# Reading a Minibinder Interface, Swap by Swap

Our target is the Importin N-terminal domain-containing protein from Digenea.

Target sequence: MDATAESVASAFAVVLGQEQGDRRLAEQRLTALEVLDSYPIVLANLTTDEQVAVGIRQLAAITLKQYVYNHWSETECPNFKPPQPSDEKPTTEL

Starting binder sequence: SMLEEILKKLENMSYKDLEKPIVIIVNILAAGRVSKKMREMLVESLLKIIDLILDFMEEEAKNNN

Predicted complex (target, then binder):
Amino acid sequence: MDATAESVASAFAVVLGQEQGDRRLAEQRLTALEVLDSYPIVLANLTTDEQVAVGIRQLAAITLKQYVYNHWSETECPNFKPPQPSDEKPTTEL
Amino acid sequence: SMLEEILKKLENMSYKDLEKPIVIIVNILAAGRVSKKMREMLVESLLKIIDLILDFMEEEAKNNN
């Protein structure tokens, strides 16, 4: 695991209360790490690393999802996918 | 076509196999060399895969006590 990944994972562990530490300092470290070009790649690697605790993997996945919305979804929010098991036709058709 | 192969593999993959597309798609998006339409498609696919992985992680957390 590279040093950036270790720093992110450690900060996540403090934020989640799984490791003792200064939560404010951990959040400051995350803010500094978030500007790195490698940050989304690190989040993806943490999400998929089976040797990483599940709580940290969950936070990495949630954080990656937020990153995707904030950086790669410029104009439109995520697609709303309603449960539509309906056979109903639209009220207006050509 | 590499994107089409990834999507087709997702239909036939186990939970563990879903993790590889996450890393691949994130690397493509981070490089920033795709069209806006392609980026929107990759983002949609990536978000769906992340949601699936989160569901599996929630089940894993329950089974660990």
């Amino acid at each position: 695991m590279d040093a950036t990944a270790e720093s992110v994972a450690s900060a996540f562990a403090v934020v989640l209360g799984q490791e003792q530490g200064d939560r404010r300092l951990a959040e400051q470290r995350l803010t500094a790490l978030e500007v790195l070009d490698s940050y989304p790649i690190v989040l993806a690697n943490l999400t998929t690393d089976e040797q990483v605790a599940v709580g940290i993997r969950q936070l990495a996945a949630i954080t990656l999802k937020q990153y995707v919305y904030n950086h790669w979804s410029e104009t439109e929010c995520p697609n709303f996918k309603p449960p539509q098991p309906s056979d109903e036709k639209p009220t207006t058709e050509l | 076509s590499m994107l089409e192969e990834i999507l087709k593999k997702l239909e036939n993959m186990s939970y563990k196999d879903l993790e590889k597309p996450i890393v691949i798609i994130v690397n493509i998006l981070a490089a920033g060399r795709v069209s806006k339409k392609m980026r929107e498609m990759l983002v949609e696919s990536l978000l769906k895969i992340i949601d699936l992985i989160l569901d599996f992680m929630e089940e894993e957390a329950k089974n660990n006590n």

Every structure here is computed, and every effect on binding is a prediction drawn from the modelled interface, not a measurement.

## Round 1: E19Q

Binder Glu19, in helix 2, rests against target Thr48, close to the like charge of target Glu50. Would E19Q disrupt binding?

No, it is predicted to enhance binding, and this becomes the running best. Gln19 keeps the contact and hydrogen bonds to both the Thr48 backbone and Glu50. A neutral amide of similar size probably relieves the repulsion between two acids.

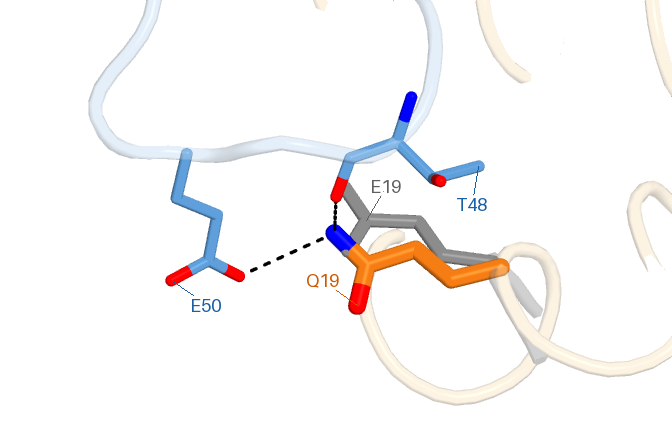
E19Q beside target Thr48 and Glu50, with the old side chain gray, the new one orange and target residues blue. These views use one predicted model apiece and draw its polar contacts as dashes; the text goes by what most predictions agree on, which may be fewer bonds.

## Round 2: D51K and M57L

In binder helix 3, Asp51 forms a salt bridge with target Lys65, while Met57 lies against target Thr47, Val54, Arg57 and Gln58. Can you tell me if D51K with M57L compromises binding?

No, predicted binding is intact, though neither swap is kept. Lys51 finds no steady partner, and Leu57 keeps all but Thr47. Contacts shift elsewhere, and gains such as binder Leu46 meeting target Trp72 may offset the losses.

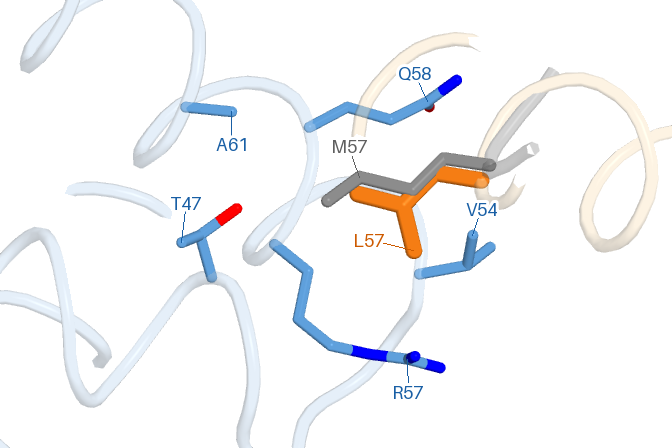
M57L among target Thr47, Val54, Arg57, Gln58 and Ala61.

## Round 3: E40R

Binder Glu40, in helix 3, only grazes target Thr75. Does the E40R variant retain less affinity than the running best?

No, its predicted affinity is about the same, and the running best stands. Arg40 just brushes target Glu74, probably too lightly for the opposite charges to matter.

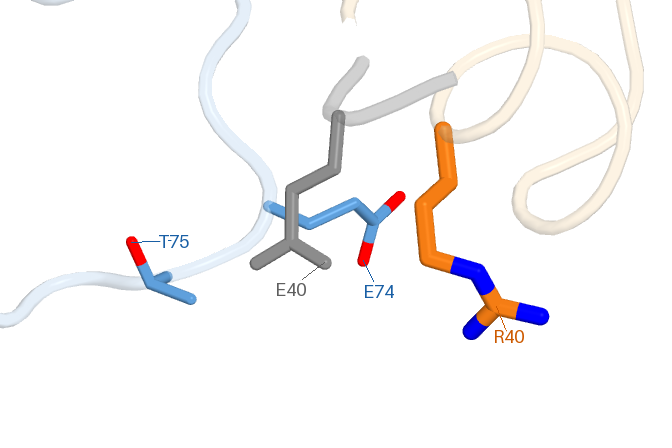
E40R near target Glu74 and Thr75.

## Round 4: L46R and E58D

On binder helix 3, Leu46 presses against target Val68, and Glu58 hydrogen bonds to target Gln58. Would L46R with E58D disrupt binding?

Yes, predicted binding is severely disrupted, and we drop both. The binder can no longer be placed reliably, so we have no new contacts to read. Forcing a charge against a hydrophobic surface is a plausible cause, but the shorter acid at position 58 may contribute.

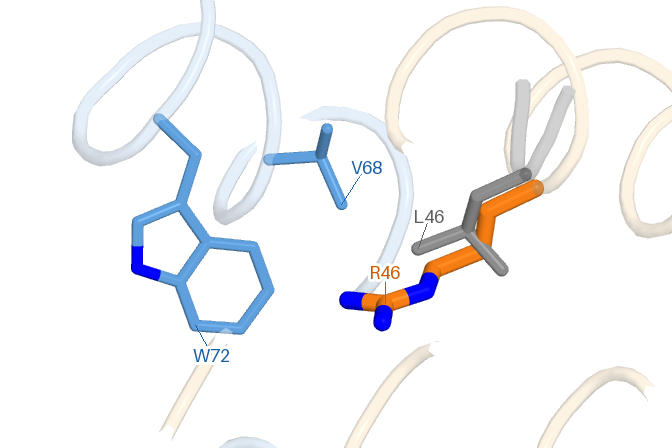
L46R laid onto the earlier design's pose, with target Val68 and Trp72.

## Round 5: L29F

Binder Leu29, in helix 2, leans on target Trp72. Does L29F compromise binding?

Yes, binding is predicted to suffer, so leucine stays. Phe29 reaches target Val68 and His71 as well as Trp72, but binder Ile22 trades target Ala44 and Thr48 for Leu64. The larger ring may shift how the helix sits; touching more residues need not mean fitting better.

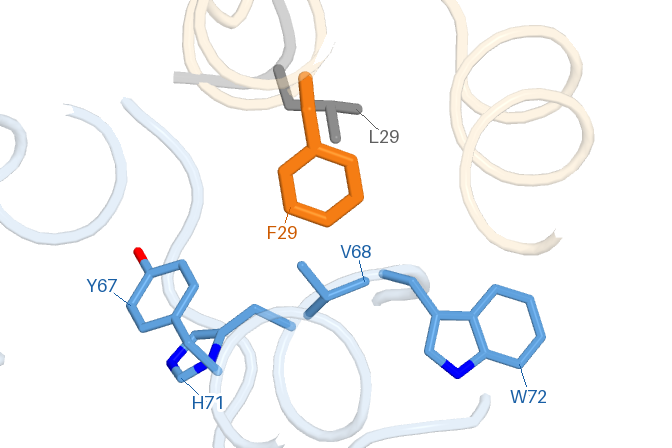
L29F with target Tyr67, Val68, His71 and Trp72, the old binder laid onto the new pose.

## Round 6: R33G and E40R

Binder Arg33 sits in a loop with no steady target partner, and Glu40 grazes target Thr75. Does a variant with R33G and E40R retain less affinity?

No, it is predicted to hold more, and both swaps join the running best. Neither new residue steadily touches the target, and binder Gln19 loses its hydrogen bond to the target Thr48 backbone, so contacts don't explain the gain. Since E40R alone changed little, Gly33 seems to matter, by itself or with Arg40. Glycine may let the loop turn more easily.

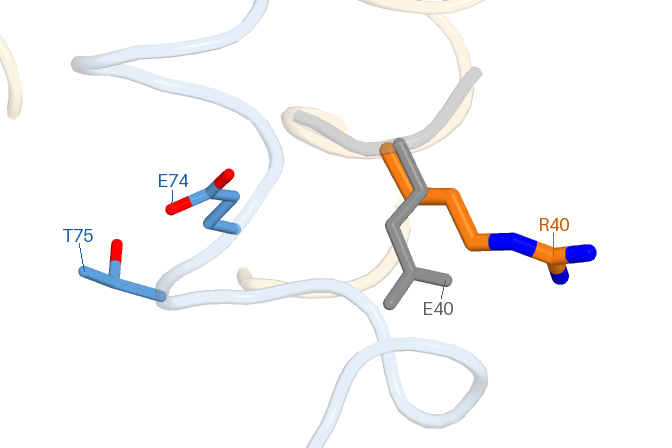
E40R shown with target Glu74 and Thr75.

## Round 7: Q19K

Binder Gln19 now simply rests on target Thr48. Would Q19K disrupt binding?

Yes, modelled binding weakens, and we keep glutamine. Yet Lys19 touches Thr48, hydrogen bonds to its backbone and forms a salt bridge with target Glu50. These contacts don't explain the loss. Perhaps either charge is costly to strip of water here, which would fit glutamine outdoing both glutamate and lysine.

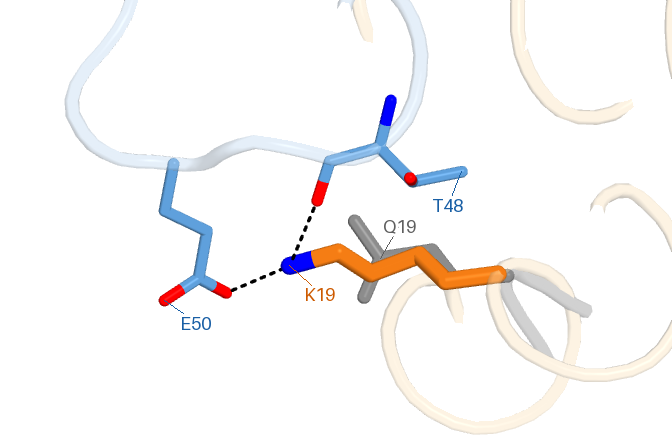
Q19K beside target Thr48 and Glu50.

## Round 8: L29Y and I50T

Binder Leu29 meets target Trp72, while Ile50, in helix 3, nestles among target Ala61, Leu64 and Lys65. Can you tell me if L29Y with I50T compromises binding?

Yes, predicted binding is badly compromised, and neither is kept. Tyr29 still meets Trp72, but Thr50 loses target Ala61. A small polar residue probably fills that hydrophobic site poorly, though the ring at 29 is also suspect, given how phenylalanine fared.

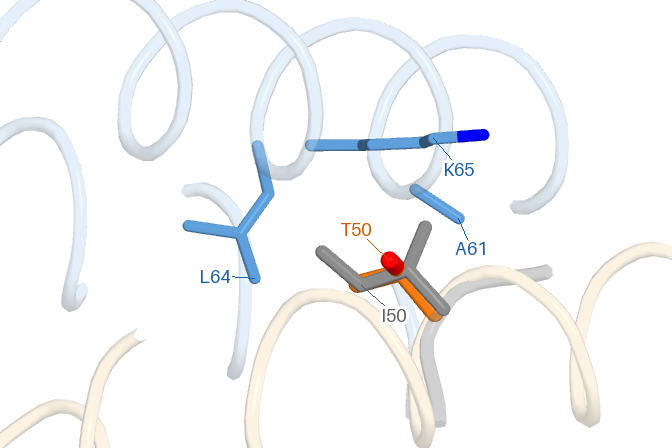
I50T among target Ala61, Leu64 and Lys65.

## Round 9: E60D

Binder Glu60, late in helix 3, touches target Val54 and forms a salt bridge with target Arg57. Does the E60D variant retain less affinity?

Yes, it is expected to retain less, so Glu60 stays. Asp60 holds neither partner, and binder Ala61 also leaves Val54. The charge is unchanged, so the likely issue is reach: aspartate is one carbon shorter.

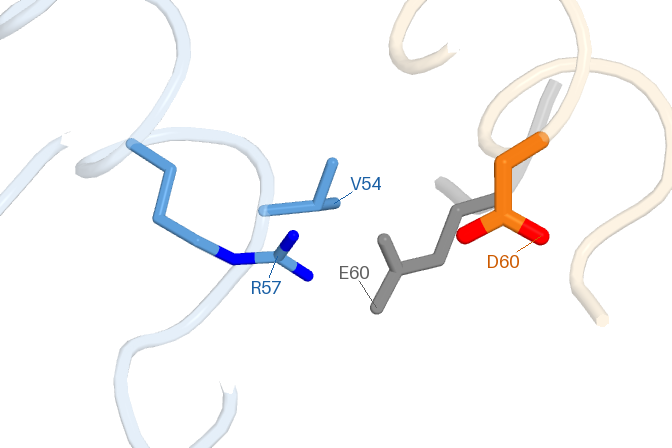
E60D near target Val54 and Arg57.

## Round 10: D51N

Return to binder Asp51 and its salt bridge with target Lys65. Would D51N disrupt binding?

Yes, computed binding falls, and aspartate stays. Asn51 hydrogen bonds to Lys65 but lacks the charge attraction. That may be the cost, although round 2 gave up this bridge with little net effect, so its worth seems to depend on what else changes.

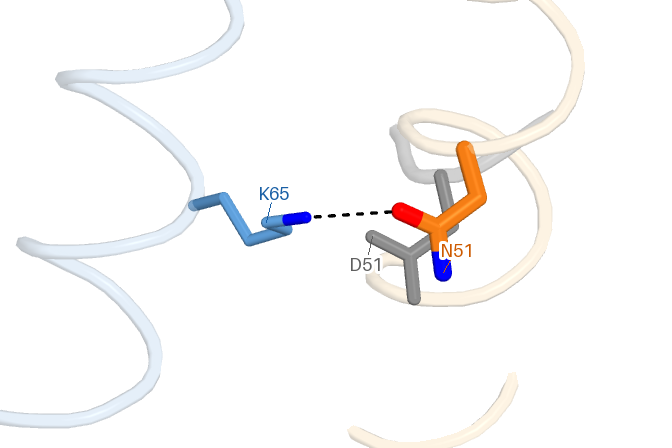
D51N beside target Lys65.

## Round 11: I50W and E60Y

Binder Ile50 fits against target Ala61, Leu64 and Lys65, and binder Glu60 engages target Val54 and Arg57. Does I50W with E60Y compromise binding?

Yes, the predicted loss is large, and both are discarded. No trustworthy arrangement of the complex emerges. Tryptophan may crowd the site, and tyrosine cannot form the salt bridge, but we cannot divide the blame.

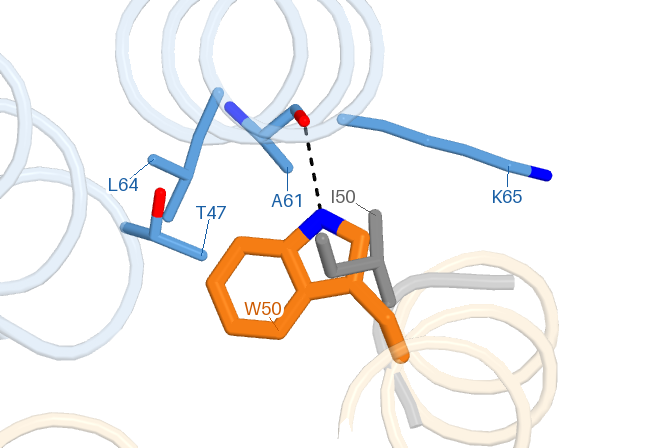
I50W with target Thr47, Ala61, Leu64 and Lys65.

## Round 12: M41E

Binder Met41, in helix 3, has no lasting contact with the target. Does the M41E variant retain less affinity than the running best?

Yes, its predicted affinity is lower, so methionine stays. Glu41 has no target partner either, and the binder even gains contacts elsewhere, leaving the loss unexplained. Methionine may help support the binder's own fold.

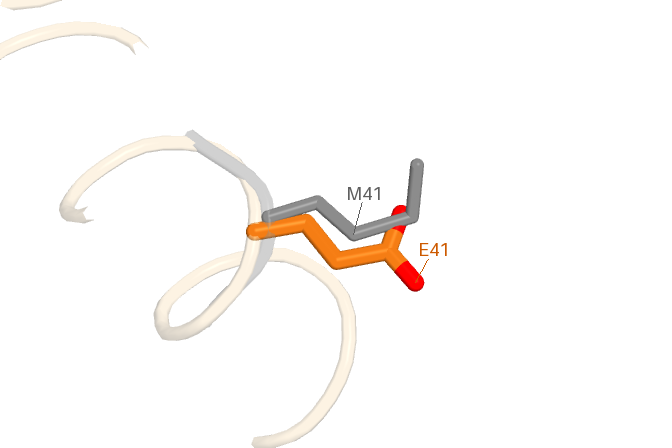
M41E, with no target residue close enough to be drawn.

## Round 13: Y15E and K36H

Binder Tyr15, in helix 2, hydrogen bonds to target Arg57, while Lys36, in helix 3, skims target Glu76. Would Y15E with K36H disrupt binding?

No, modelled binding looks undisturbed, and the running best is unchanged. Glu15 loses the target contact, while His36 lies against target Trp72 and hydrogen bonds to Glu76. The loss and the gain may cancel.

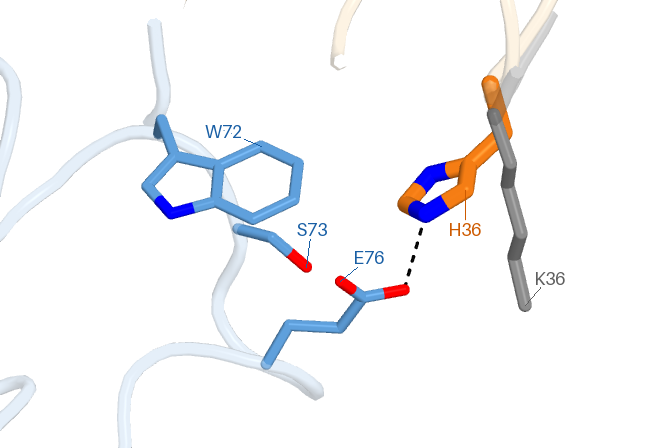
K36H near target Trp72, Ser73 and Glu76.

## Round 14: L29E and D51V

Binder Leu29 leans on target Trp72, and binder Asp51 pairs with target Lys65. Can you tell me if L29E with D51V compromises binding?

Yes, predicted binding drops sharply, and we keep neither. The binder's placement becomes too uncertain to interpret. Both swaps plausibly mismatch their surroundings, one bringing charge to a hydrophobic contact and the other removing a lysine's charged partner.

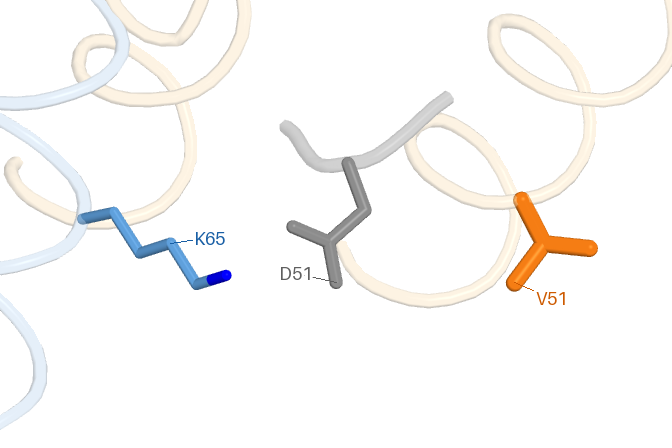
D51V laid onto the earlier design's pose, beside target Lys65.

## Round 15: Y15W

Consider binder Tyr15 again, hydrogen bonded to target Arg57. Does the Y15W variant retain less affinity?

Yes, it is computed to retain less, so tyrosine stays. Trp15 only brushes target Glu50 and Arg57, and binder Glu60 loses its salt bridge to Arg57. Since round 13 tolerated losing tyrosine, albeit alongside another swap, the trouble may be a bulky ring disturbing nearby contacts.

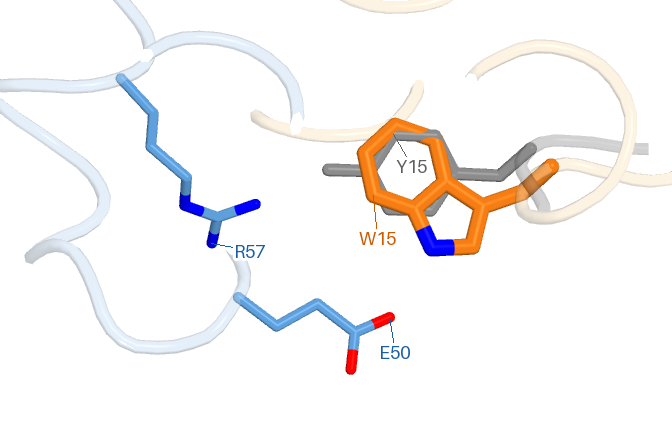
Y15W near target Glu50 and Arg57.

## Round 16: P21T and R39H

Binder Pro21, in helix 2, has no steady target contact. Binder Arg39, in helix 3, hydrogen bonds to the target His71 backbone and rests on Trp72. Would P21T with R39H disrupt binding?

No, the pair is predicted to enhance it, and both enter the running best. Thr21 has no steady partner, while His39 lies against Trp72 and hydrogen bonds to its backbone. Binder Leu46 also reaches Trp72, and binder Ile22 shifts to target Leu64. Removing proline may steady the helix, or histidine may fit better; this round cannot separate them.

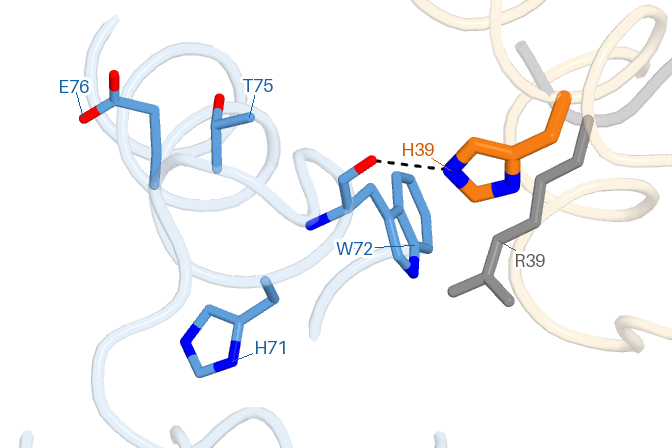
R39H with target His71, Trp72, Thr75 and Glu76.

## Round 17: N27K and H39R

Binder Asn27, in helix 2, touches target Ile41, and His39 engages target Trp72. Does N27K with H39R compromise binding?

No, predicted binding is intact, and the running best stands. Lys27 still touches Ile41, while Arg39 only grazes Trp72. Either histidine's contacts matter little, or lysine makes up for them.

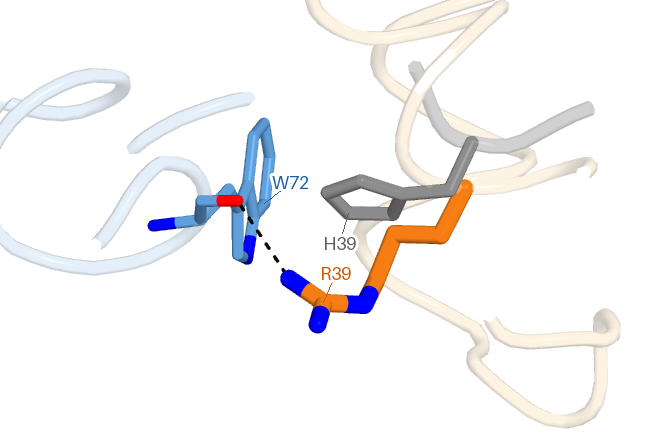
H39R beside target Trp72.

## Round 18: N27K

Now take binder Asn27 alone, against target Ile41. Does the N27K variant retain less affinity?

No, its expected affinity is about the same, and Asn27 stays. Lysine preserves the contact, presumably through its carbon chain. It therefore seems unlikely to have masked a loss in round 17, which hints that P21T mattered in round 16, though that swap is never tried alone.

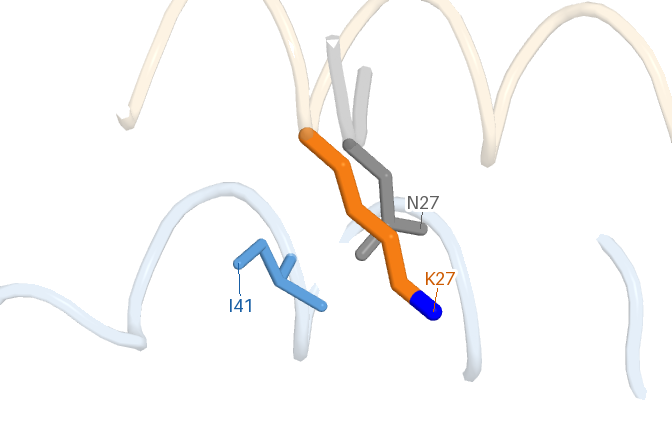
N27K beside target Ile41.

## Round 19: K36M and L54F

In binder helix 3, Lys36 now skims target Glu74, and Leu54 sits against target Ala61 and Ile62. Would K36M with L54F disrupt binding?

No, computed binding looks undisturbed, and neither is adopted. Met36 meets target Glu74 and Pro83, while Phe54 keeps Ile62 and trades target Ala61 for Gln58. These sites seem to accommodate the pair without rewarding it.

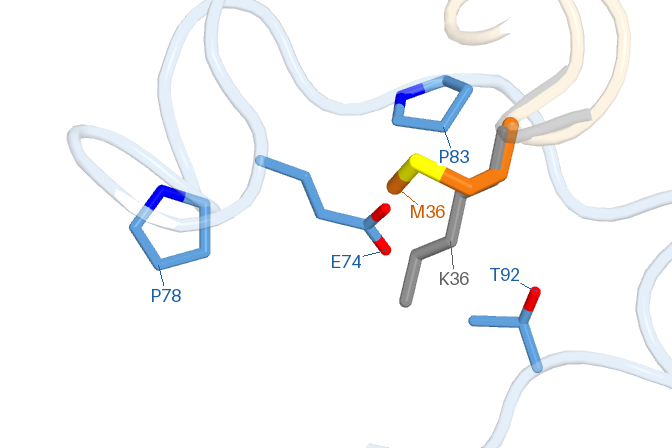
K36M with target Glu74, Pro78, Pro83 and Thr92, the old binder laid onto the new pose.

## What the target wants

The best design overall comes from round 16. It carries E19Q, P21T, R33G, R39H and E40R, and is predicted to bind far better than the start, with a confidently modelled interface.

Final binder sequence: SMLEEILKKLENMSYKDLQKTIVIIVNILAAGGVSKKMHRMLVESLLKIIDLILDFMEEEAKNNN

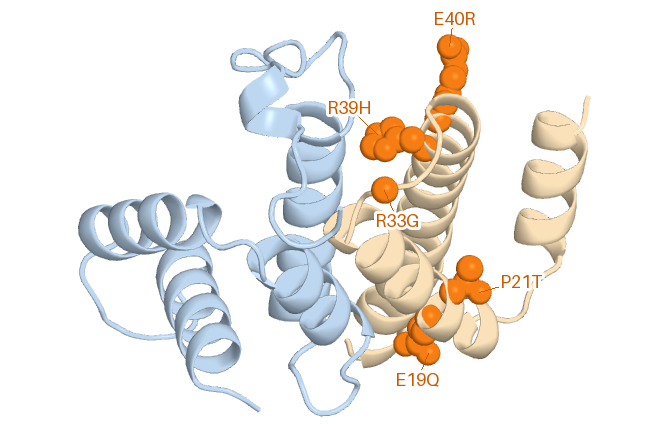
The whole final complex, with the target pale blue, the binder pale orange and side chains that differ from the start as orange spheres.

The predictions favor a largely aliphatic binding face. Binder Ile22, Val26 and Ala30 together cover target Pro40, Ile41, Ala44 and Leu64. Binder Leu29, Val43, Leu46 and Leu47 gather around target Val68, Tyr69 and Trp72, with binder His39 alongside. Binder Ile50, Leu54 and Met57 follow the target helix from Val54 to Lys65.

Around that face, they favor a neutral amide at binder position 19 by target Thr48, aspartate over asparagine at 51 for target Lys65, and an acid at 60 long enough to reach target Arg57. Away from the interface, they favor methionine over glutamate at 41, probably glycine at 33, and possibly removing proline at 21.

They argue against a charge at binder position 19, tryptophan at 15 and an aromatic ring at 29. Less certainly, because these swaps came in pairs, they also favor keeping charge out of positions 29 and 46, and keeping position 50 hydrophobic and about the size of isoleucine.